# Fitting a minibinder to the C-terminal strand of ribonuclease VapC

The binder covers a surface of ribonuclease VapC built around the target's last β-strand. It offers hydrophobic side chains, exposed backbone groups and a rim of charged residues from neighboring helices and loops.

Target sequence: MSGTKILIDTNIAINLFKGDDRLGLLLQDREAYISFISELELLGYQAITIEEESSSVEMFLDECTIIGINSGIKEITTYVQRQYNLKLRDAIIAATSIFLGIPLLSTDNGFERVRELIFIFYEP

Starting binder, 67 residues: MTLEEVRALLKEIEPDDEIGERKYDLLEALFILFVQQEGKPPSPEDEERYEKQIERTAERLEALEKQ

Co-folded model of the target and the binder:
């Protein structure tokens, strides 16, 4: 498989830290992207988890591409939030995926209603 | 459509424009959805969810083929 770009959310990353080998195989050789929202959530998780997982968070954040906010993402965020009644957090994540034109992998099936999104459900 | 058909299509596709890139992303999504079912049987509720997502993703791919 080529190095496909894929956006993941906080829960996907945490499942990786907890040793989900199936997920690790799905993501190997792919370029992992995350929203800045997920970065903040992972830093919060890092502060309260065990030392071994804290090291995994640090390594992951060093390797992934973190996408900030910009005018394009803001425009899409307000659109999807209004159109699909998404919480702001979820709207930013969906908008980031749409803006970049890459698939979103998540355990949250609430994303499936967003028509503009190439959403991939993952069942842990 | 089957996992092996998706795998074969991914090997052959060489995206050279925005439509081609979108087709590649949809094929990758189908691949990930199919591979998840291969290793671990989903719960009955999630099985239907995967089937719907595969169908919808394949339909989007077919729609691009018609452009």
């Amino acid at each position: 498989m080529s190095g496909t770009k894929i956006l993941i959310d906080t829960n996907i990353a945490i499942n990786l830290f907890k040793g989900d080998d199936r997920l690790g195989l799905l993501l190997q050789d792919r370029e992992a992207y995350i929203s800045f929202i997920s970065e903040l959530e992972l830093l919060g998780y890092q502060a309260i988890t065990i030392e071994e997982e804290s090291s995994s968070v640090e390594m992951f954040l060093d390797e992934c591409t973190i996408i900030g906010i910009n005018s394009g993402i803001k425009e899409i965020t307000t659109y999807v939030q209004r159109q699909y009644n998404l919480k702001l957090r979820d709207a930013i994540i969906a908008a980031t995926s749409i803006f970049l034109g890459i698939p979103l992998l998540s355990t949250d099936n609430g994303f499936e209603r967003v028509r503009e999104l190439i959403f991939i459900f993952y069942e842990p | 459509m089957t996992l092996e058909e998706v795998r074969a299509l991914l090997k052959e596709i060489e995206p050279d424009d925005e439509i081609g890139e979108r087709k590649y992303d949809l094929l990758e999504a189908l691949f990930i959805l199919f591979v998840q079912q291969e290793g671990k049987p989903p719960s009955p509720e999630d099985e239907e969810r995967y089937e719907k997502q595969i169908e919808r993703t394949a339909e989007r791919l077919e729609a691009l083929e018609k452009q």

The binder's second helix lies across target Ile118 and Ile120 and reaches Thr4 and Arg30. Its third helix follows target Phe119, Phe121 and Glu123. All structures here are computed, and every effect on binding is a prediction rather than a measurement. Each trial makes a substitution in the incumbent, the best design so far.

## 1. Glu28Lys

Glu28Lys is a far poorer predicted binder and is dropped. On the binder's second helix, Glu28 forms a salt bridge with target Arg30 and a hydrogen bond with Thr4. The variant cannot be placed reliably, plausibly because lysine turns the attraction to Arg30 into repulsion.

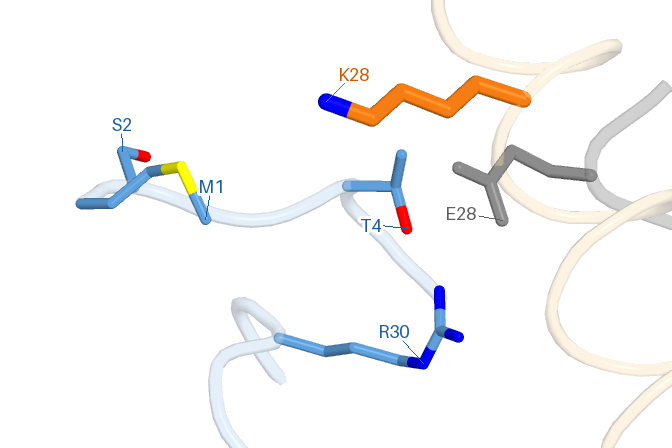
Glu28Lys near target Thr4 and Arg30, with the old side chain gray, the new one orange and target residues blue. Each close-up shows one of several predicted models, with close polar atoms joined by dashes; the discussion ignores those that don't recur across predictions.

## 2. Arg22Ile

Arg22Ile brings a large predicted loss, so the starting design stays. Binder Arg22, early in the second helix, hydrogen-bonds to the backbone of target Gly101. An isoleucine side chain cannot do this, which may be why no dependable complex emerges.

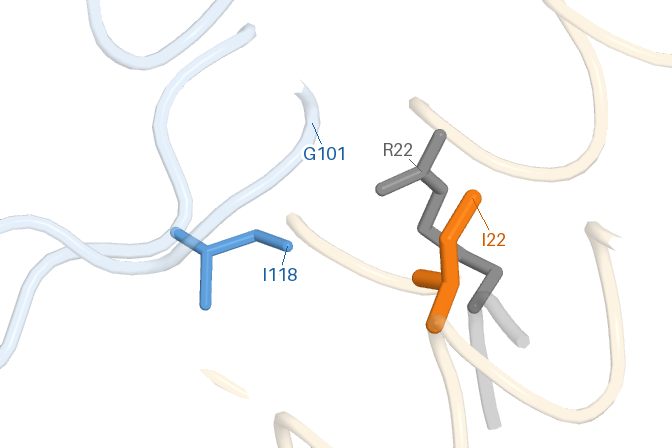
Arg22Ile beside target Gly101 and Ile118.

## 3. Phe31Leu

Phe31Leu ranks about level with the incumbent and is not kept. Either side chain on the second helix only grazes target Arg30, suggesting that the ring contributes little. A new contact between binder Tyr24 and target Gly3 makes no evident difference.

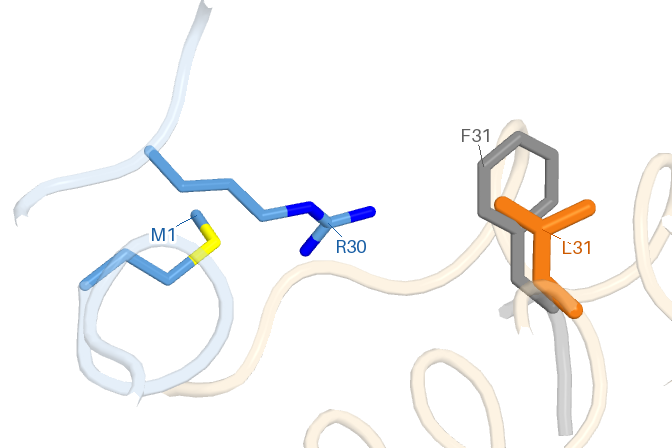
Phe31Leu with target Met1 and Arg30.

## 4. Tyr50Glu

With Tyr50Glu, computed binding goes down sharply, and tyrosine stays. Tyr50, on the third helix, rests against target Phe121 and Glu123 and hydrogen-bonds to the latter's backbone. The variant's placement is uncertain, but glutamate presumably forfeits the ring's packing while bringing negative charge toward Glu123.

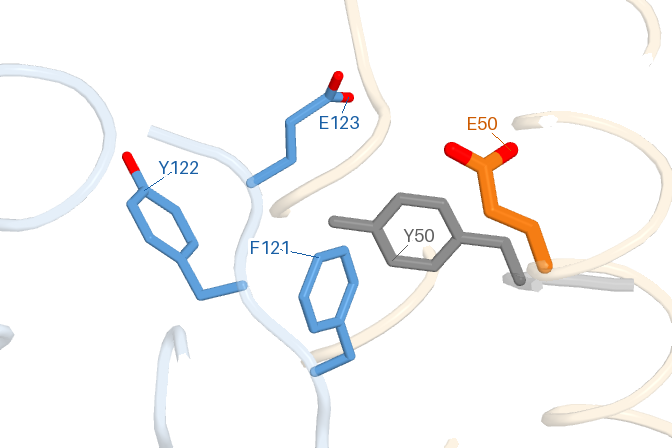
Tyr50Glu laid onto the earlier design's pose, with target Phe121, Tyr122 and Glu123.

## 5. Asp46Asn

Asp46Asn is a much better predicted binder and becomes the incumbent. Asp46, on the third helix, lies against target Phe121 and Glu123, with its carboxylate close to that of Glu123. Asparagine keeps the packing and hydrogen-bonds to Glu123. The likely benefit is that a repulsion becomes an attraction with almost no change in shape.

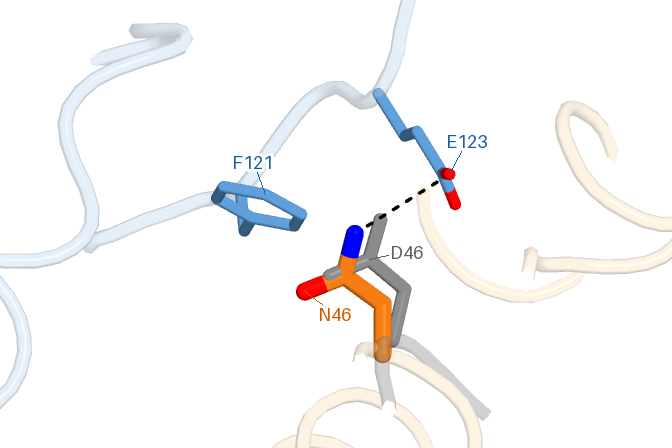
Asp46Asn beside target Phe121 and Glu123.

## 6. Arg56Lys

Arg56Lys leaves computed binding essentially unchanged, so arginine is retained. From the third helix, lysine hydrogen-bonds to the backbone of target Glu112 just as arginine does. The guanidinium group appears to offer nothing special here.

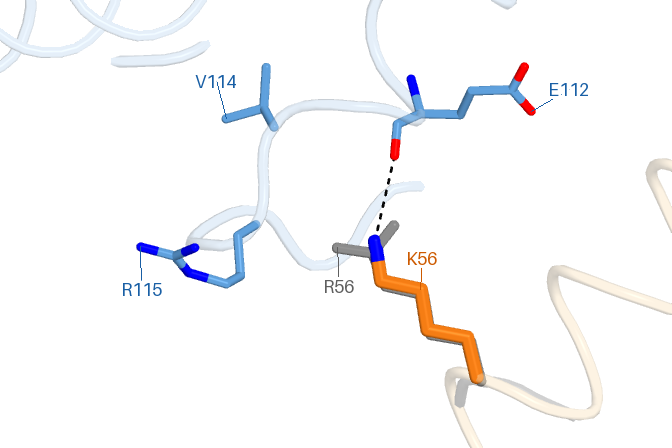
Arg56Lys with target Glu112, Val114 and Arg115.

## 7. Gln53Leu

Gln53Leu gives a predicted gain and is carried forward with Asn46. Gln53, on the third helix, touches target Phe119 and hydrogen-bonds to the Phe121 backbone. Leucine keeps only the Phe119 contact, but binder Tyr50 now bonds to the Phe121 backbone, and binder Arg49 settles against target Glu112. A nonpolar neighbor probably suits Phe119, while tyrosine compensates for the lost bond.

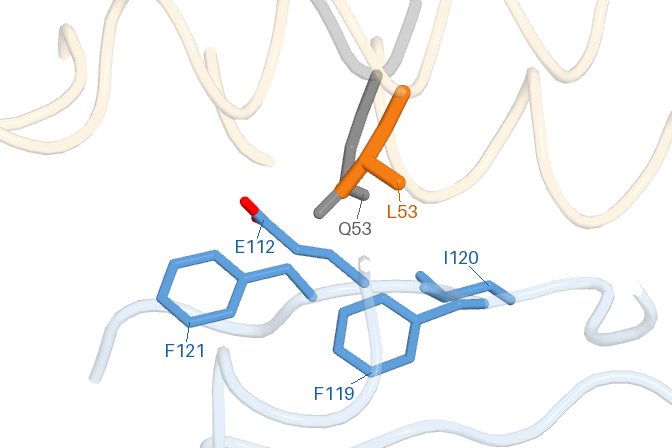
Gln53Leu among target Glu112, Phe119, Ile120 and Phe121.

## 8. Tyr50Leu

Tyr50Leu ranks far lower and is discarded. Binder Tyr50 by now both lies against target Phe121 and Glu123 and hydrogen-bonds to their backbones. The leucine variant has no well-defined binding mode. Since leucine is neutral, the earlier loss with glutamate probably involves more than charge.

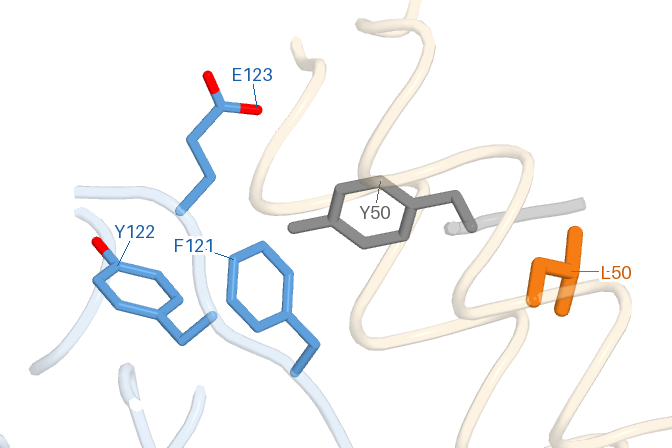
Tyr50Leu superposed on the earlier design's pose, with target Phe121, Tyr122 and Glu123.

## 9. Arg56Lys

Arg56Lys, now alongside Leu53, again produces no clear predicted change and is not adopted. This time lysine loses the bond to the backbone of target Glu112 and merely brushes Glu112, Val114, Arg115 and Leu117. That bond therefore seems dispensable.

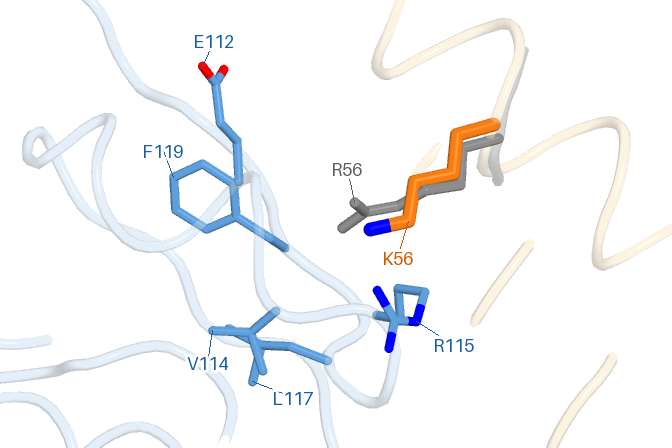
Arg56Lys near target Glu112, Val114, Arg115 and Leu117.

## 10. Arg60Leu

Arg60Leu causes a large predicted loss, and the incumbent stands. Arg60, late in the third helix, hydrogen-bonds to the backbone of target Leu117. With leucine, the complex cannot be modelled with confidence. One possible reading is that a hydrophobic side chain is ill suited to this loop's exposed polar groups.

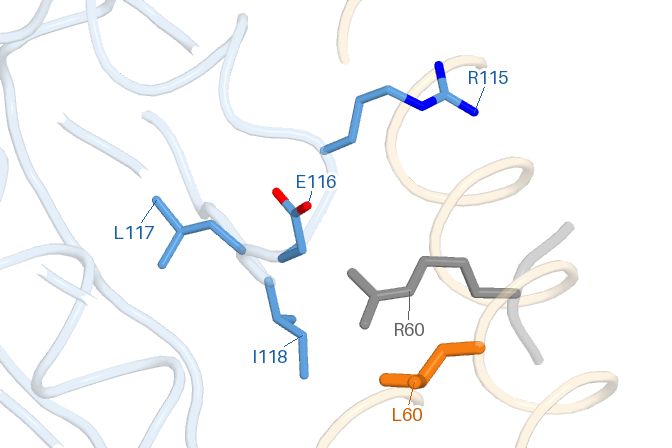
Arg60Leu beside target Arg115, Glu116, Leu117 and Ile118.

## 11. Asp25Asn

Computed binding goes up with Asp25Asn, which joins Asn46 and Leu53 in the incumbent. Asp25, on the second helix, sits against target Pro103. Asparagine preserves that contact and adds a hydrogen bond to the backbone of target Gly101, probably because its amide can donate where a carboxylate cannot. The gain comes even though binder Gln36 loses its bond to the backbone of target Glu123.

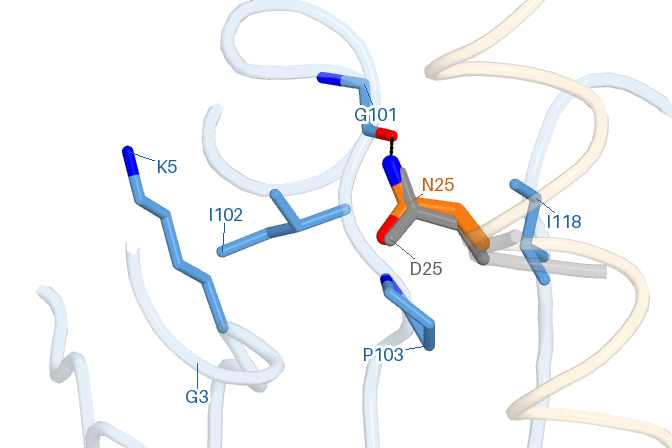
Asp25Asn with target Gly101, Ile102 and Pro103.

## 12. Leu26Met

Leu26Met ranks about the same, so leucine stays. Binder Leu26, on the second helix, nestles against target Ile118, which methionine only skims. Binder Arg60 meanwhile gains a bond to the backbone of target Arg115. These changes may offset each other, or both may be minor.

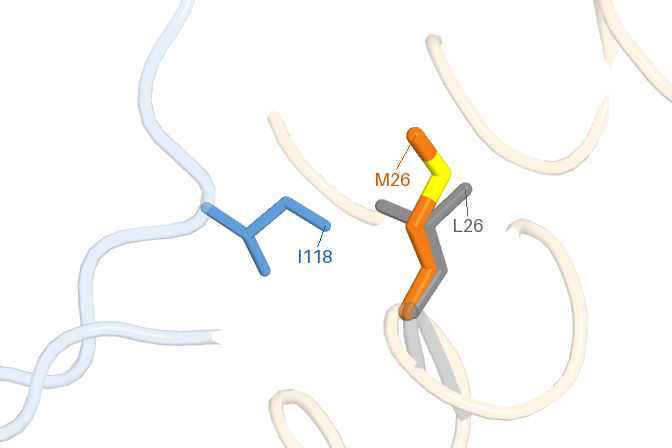
Leu26Met next to target Ile118.

## 13. Lys40Arg

Lys40Arg is neutral for predicted binding and is set aside. Lys40, in the loop between the second and third helices, hydrogen-bonds to the backbone of target Pro124 and touches target Arg22. Arginine loses that touch but keeps the bond and remains near the same positive charge, so the balance apparently changes little.

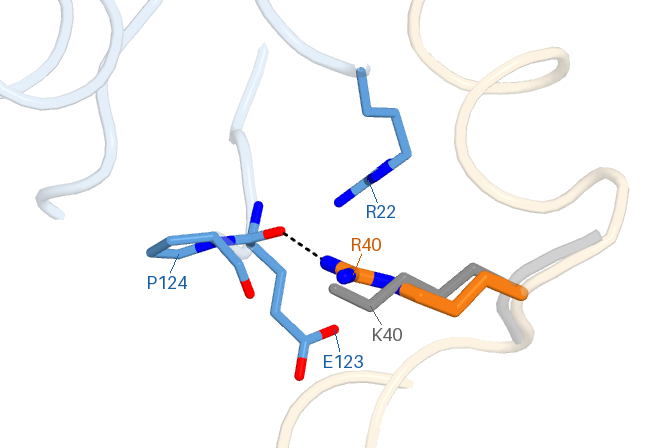
Lys40Arg near target Arg22, Glu123 and Pro124.

## 14. Glu28Trp

Glu28Trp makes a poorer predicted binder and is rejected. Tryptophan leans on target Arg30 but gives up the salt bridge and the hydrogen bond to Thr4. Binder Ile32 shifts from target Arg30 to target Leu26, and binder Lys40 parts from target Arg22. Taken with the lysine result, this suggests that the site prefers a carboxylate and that bulk cannot replace it.

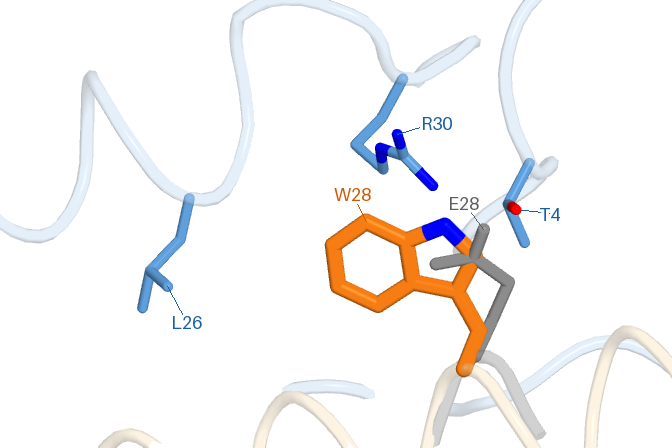
Glu28Trp with target Thr4, Leu26 and Arg30.

## 15. Tyr50Leu

Tyr50Leu, repeated with Asn25 present, again sends computed binding steeply down and is not kept. Leucine makes no lasting contact with the target, abandoning Phe121 and Glu123. Binder Leu33, Gln36 and Lys40 also lose their packing against target Ile120, Leu26 and Arg22, respectively. New interactions, including a salt bridge from Lys40 to target Glu123, do not compensate. The tyrosine seems to help seat the neighboring helix as well as its own.

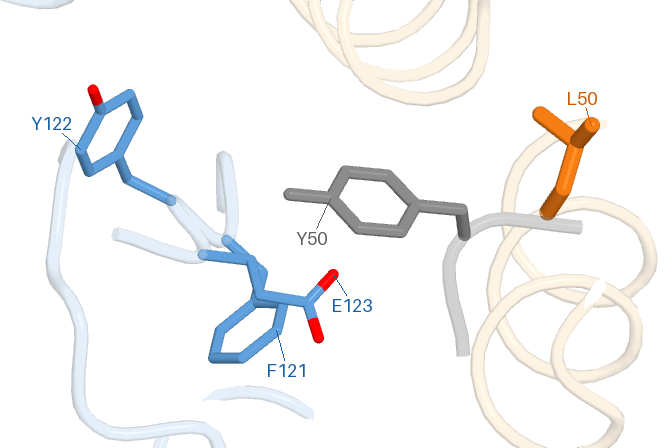
Tyr50Leu beside target Phe121, Tyr122 and Glu123.

## 16. Arg60Glu

Arg60Glu ranks on a par with the incumbent, which is retained. Glutamate loses the bond to target Leu117 and finds no stable partner. Elsewhere, binder Arg22 engages target Ile118 and the Glu116 backbone, and binder Arg56 bonds to the backbone of target Val114. The missing Leu117 bond alone is thus unlikely to explain Arg60Leu. Polarity may matter, but the trials start from different incumbents and the contacts leave the question open.

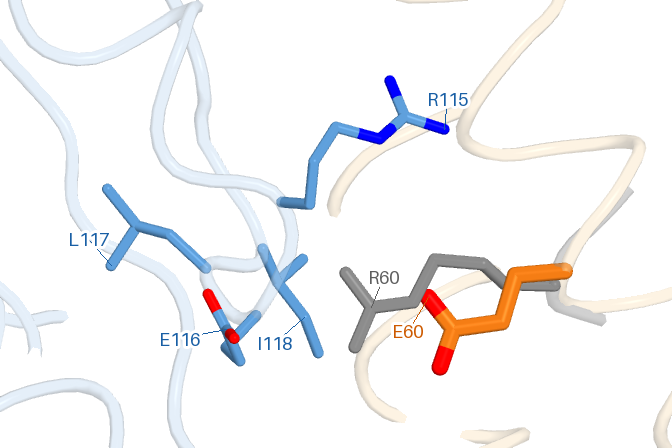
Arg60Glu near target Arg115, Glu116, Leu117 and Ile118.

## 17. Gln36Lys

Gln36Lys is a predicted loss, so glutamine remains. Gln36, late in the second helix, contacts target Leu26 and Tyr122 and hydrogen-bonds to the Phe121 backbone. Lysine keeps Tyr122 but trades the others for Glu123, against which binder Tyr50 no longer packs. The amide probably matches the strand's backbone better, and lysine may also disturb Tyr50.

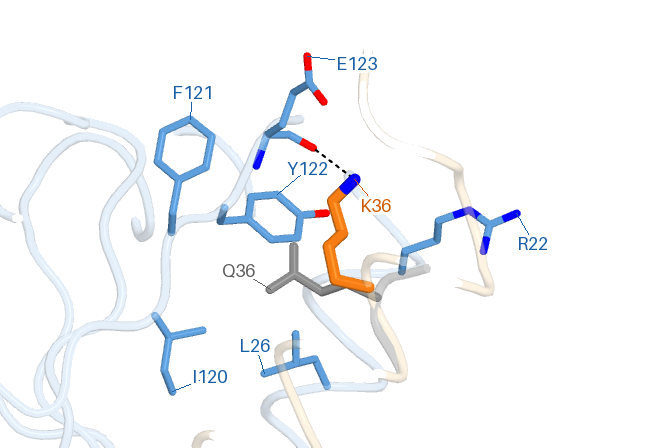
Gln36Lys among target Leu26, Phe121, Tyr122 and Glu123.

## The resulting design and what the surface favors

The best design is Asp25Asn + Asp46Asn + Gln53Leu, a far better predicted binder than the start, with a confidently modelled interface.

Final sequence: MTLEEVRALLKEIEPDDEIGERKYNLLEALFILFVQQEGKPPSPENEERYEKLIERTAERLEALEKQ

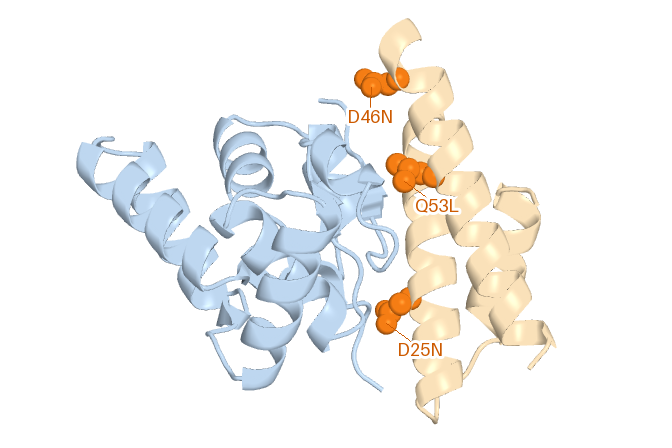
The whole final complex, with the target pale blue, the binder pale orange and the substituted side chains as orange spheres.

The predictions favor a binder that covers the strand's hydrophobic side chains while hydrogen-bonding to its backbone. Binder Tyr50 does both, and Gln36 adds an amide beside the strand. Leucine is preferred to glutamine at 53, against target Phe119, while binder Leu26, Ala29, Ile32 and Leu33 cover target Ile118 and Ile120.

At the rim, they favor asparagine over aspartate at 25 and especially at 46, facing target Gly101 and Glu123 respectively, and glutamate at 28, opposite target Arg30. Binder positions 26, 31, 40 and 56 tolerate the conservative substitutions tried. The predictions argue against acidic side chains beside target Glu123 and, on the binder, against lysine or tryptophan at 28, lysine at 36, aliphatic residues at 22 or 60, and giving up the tyrosine at 50.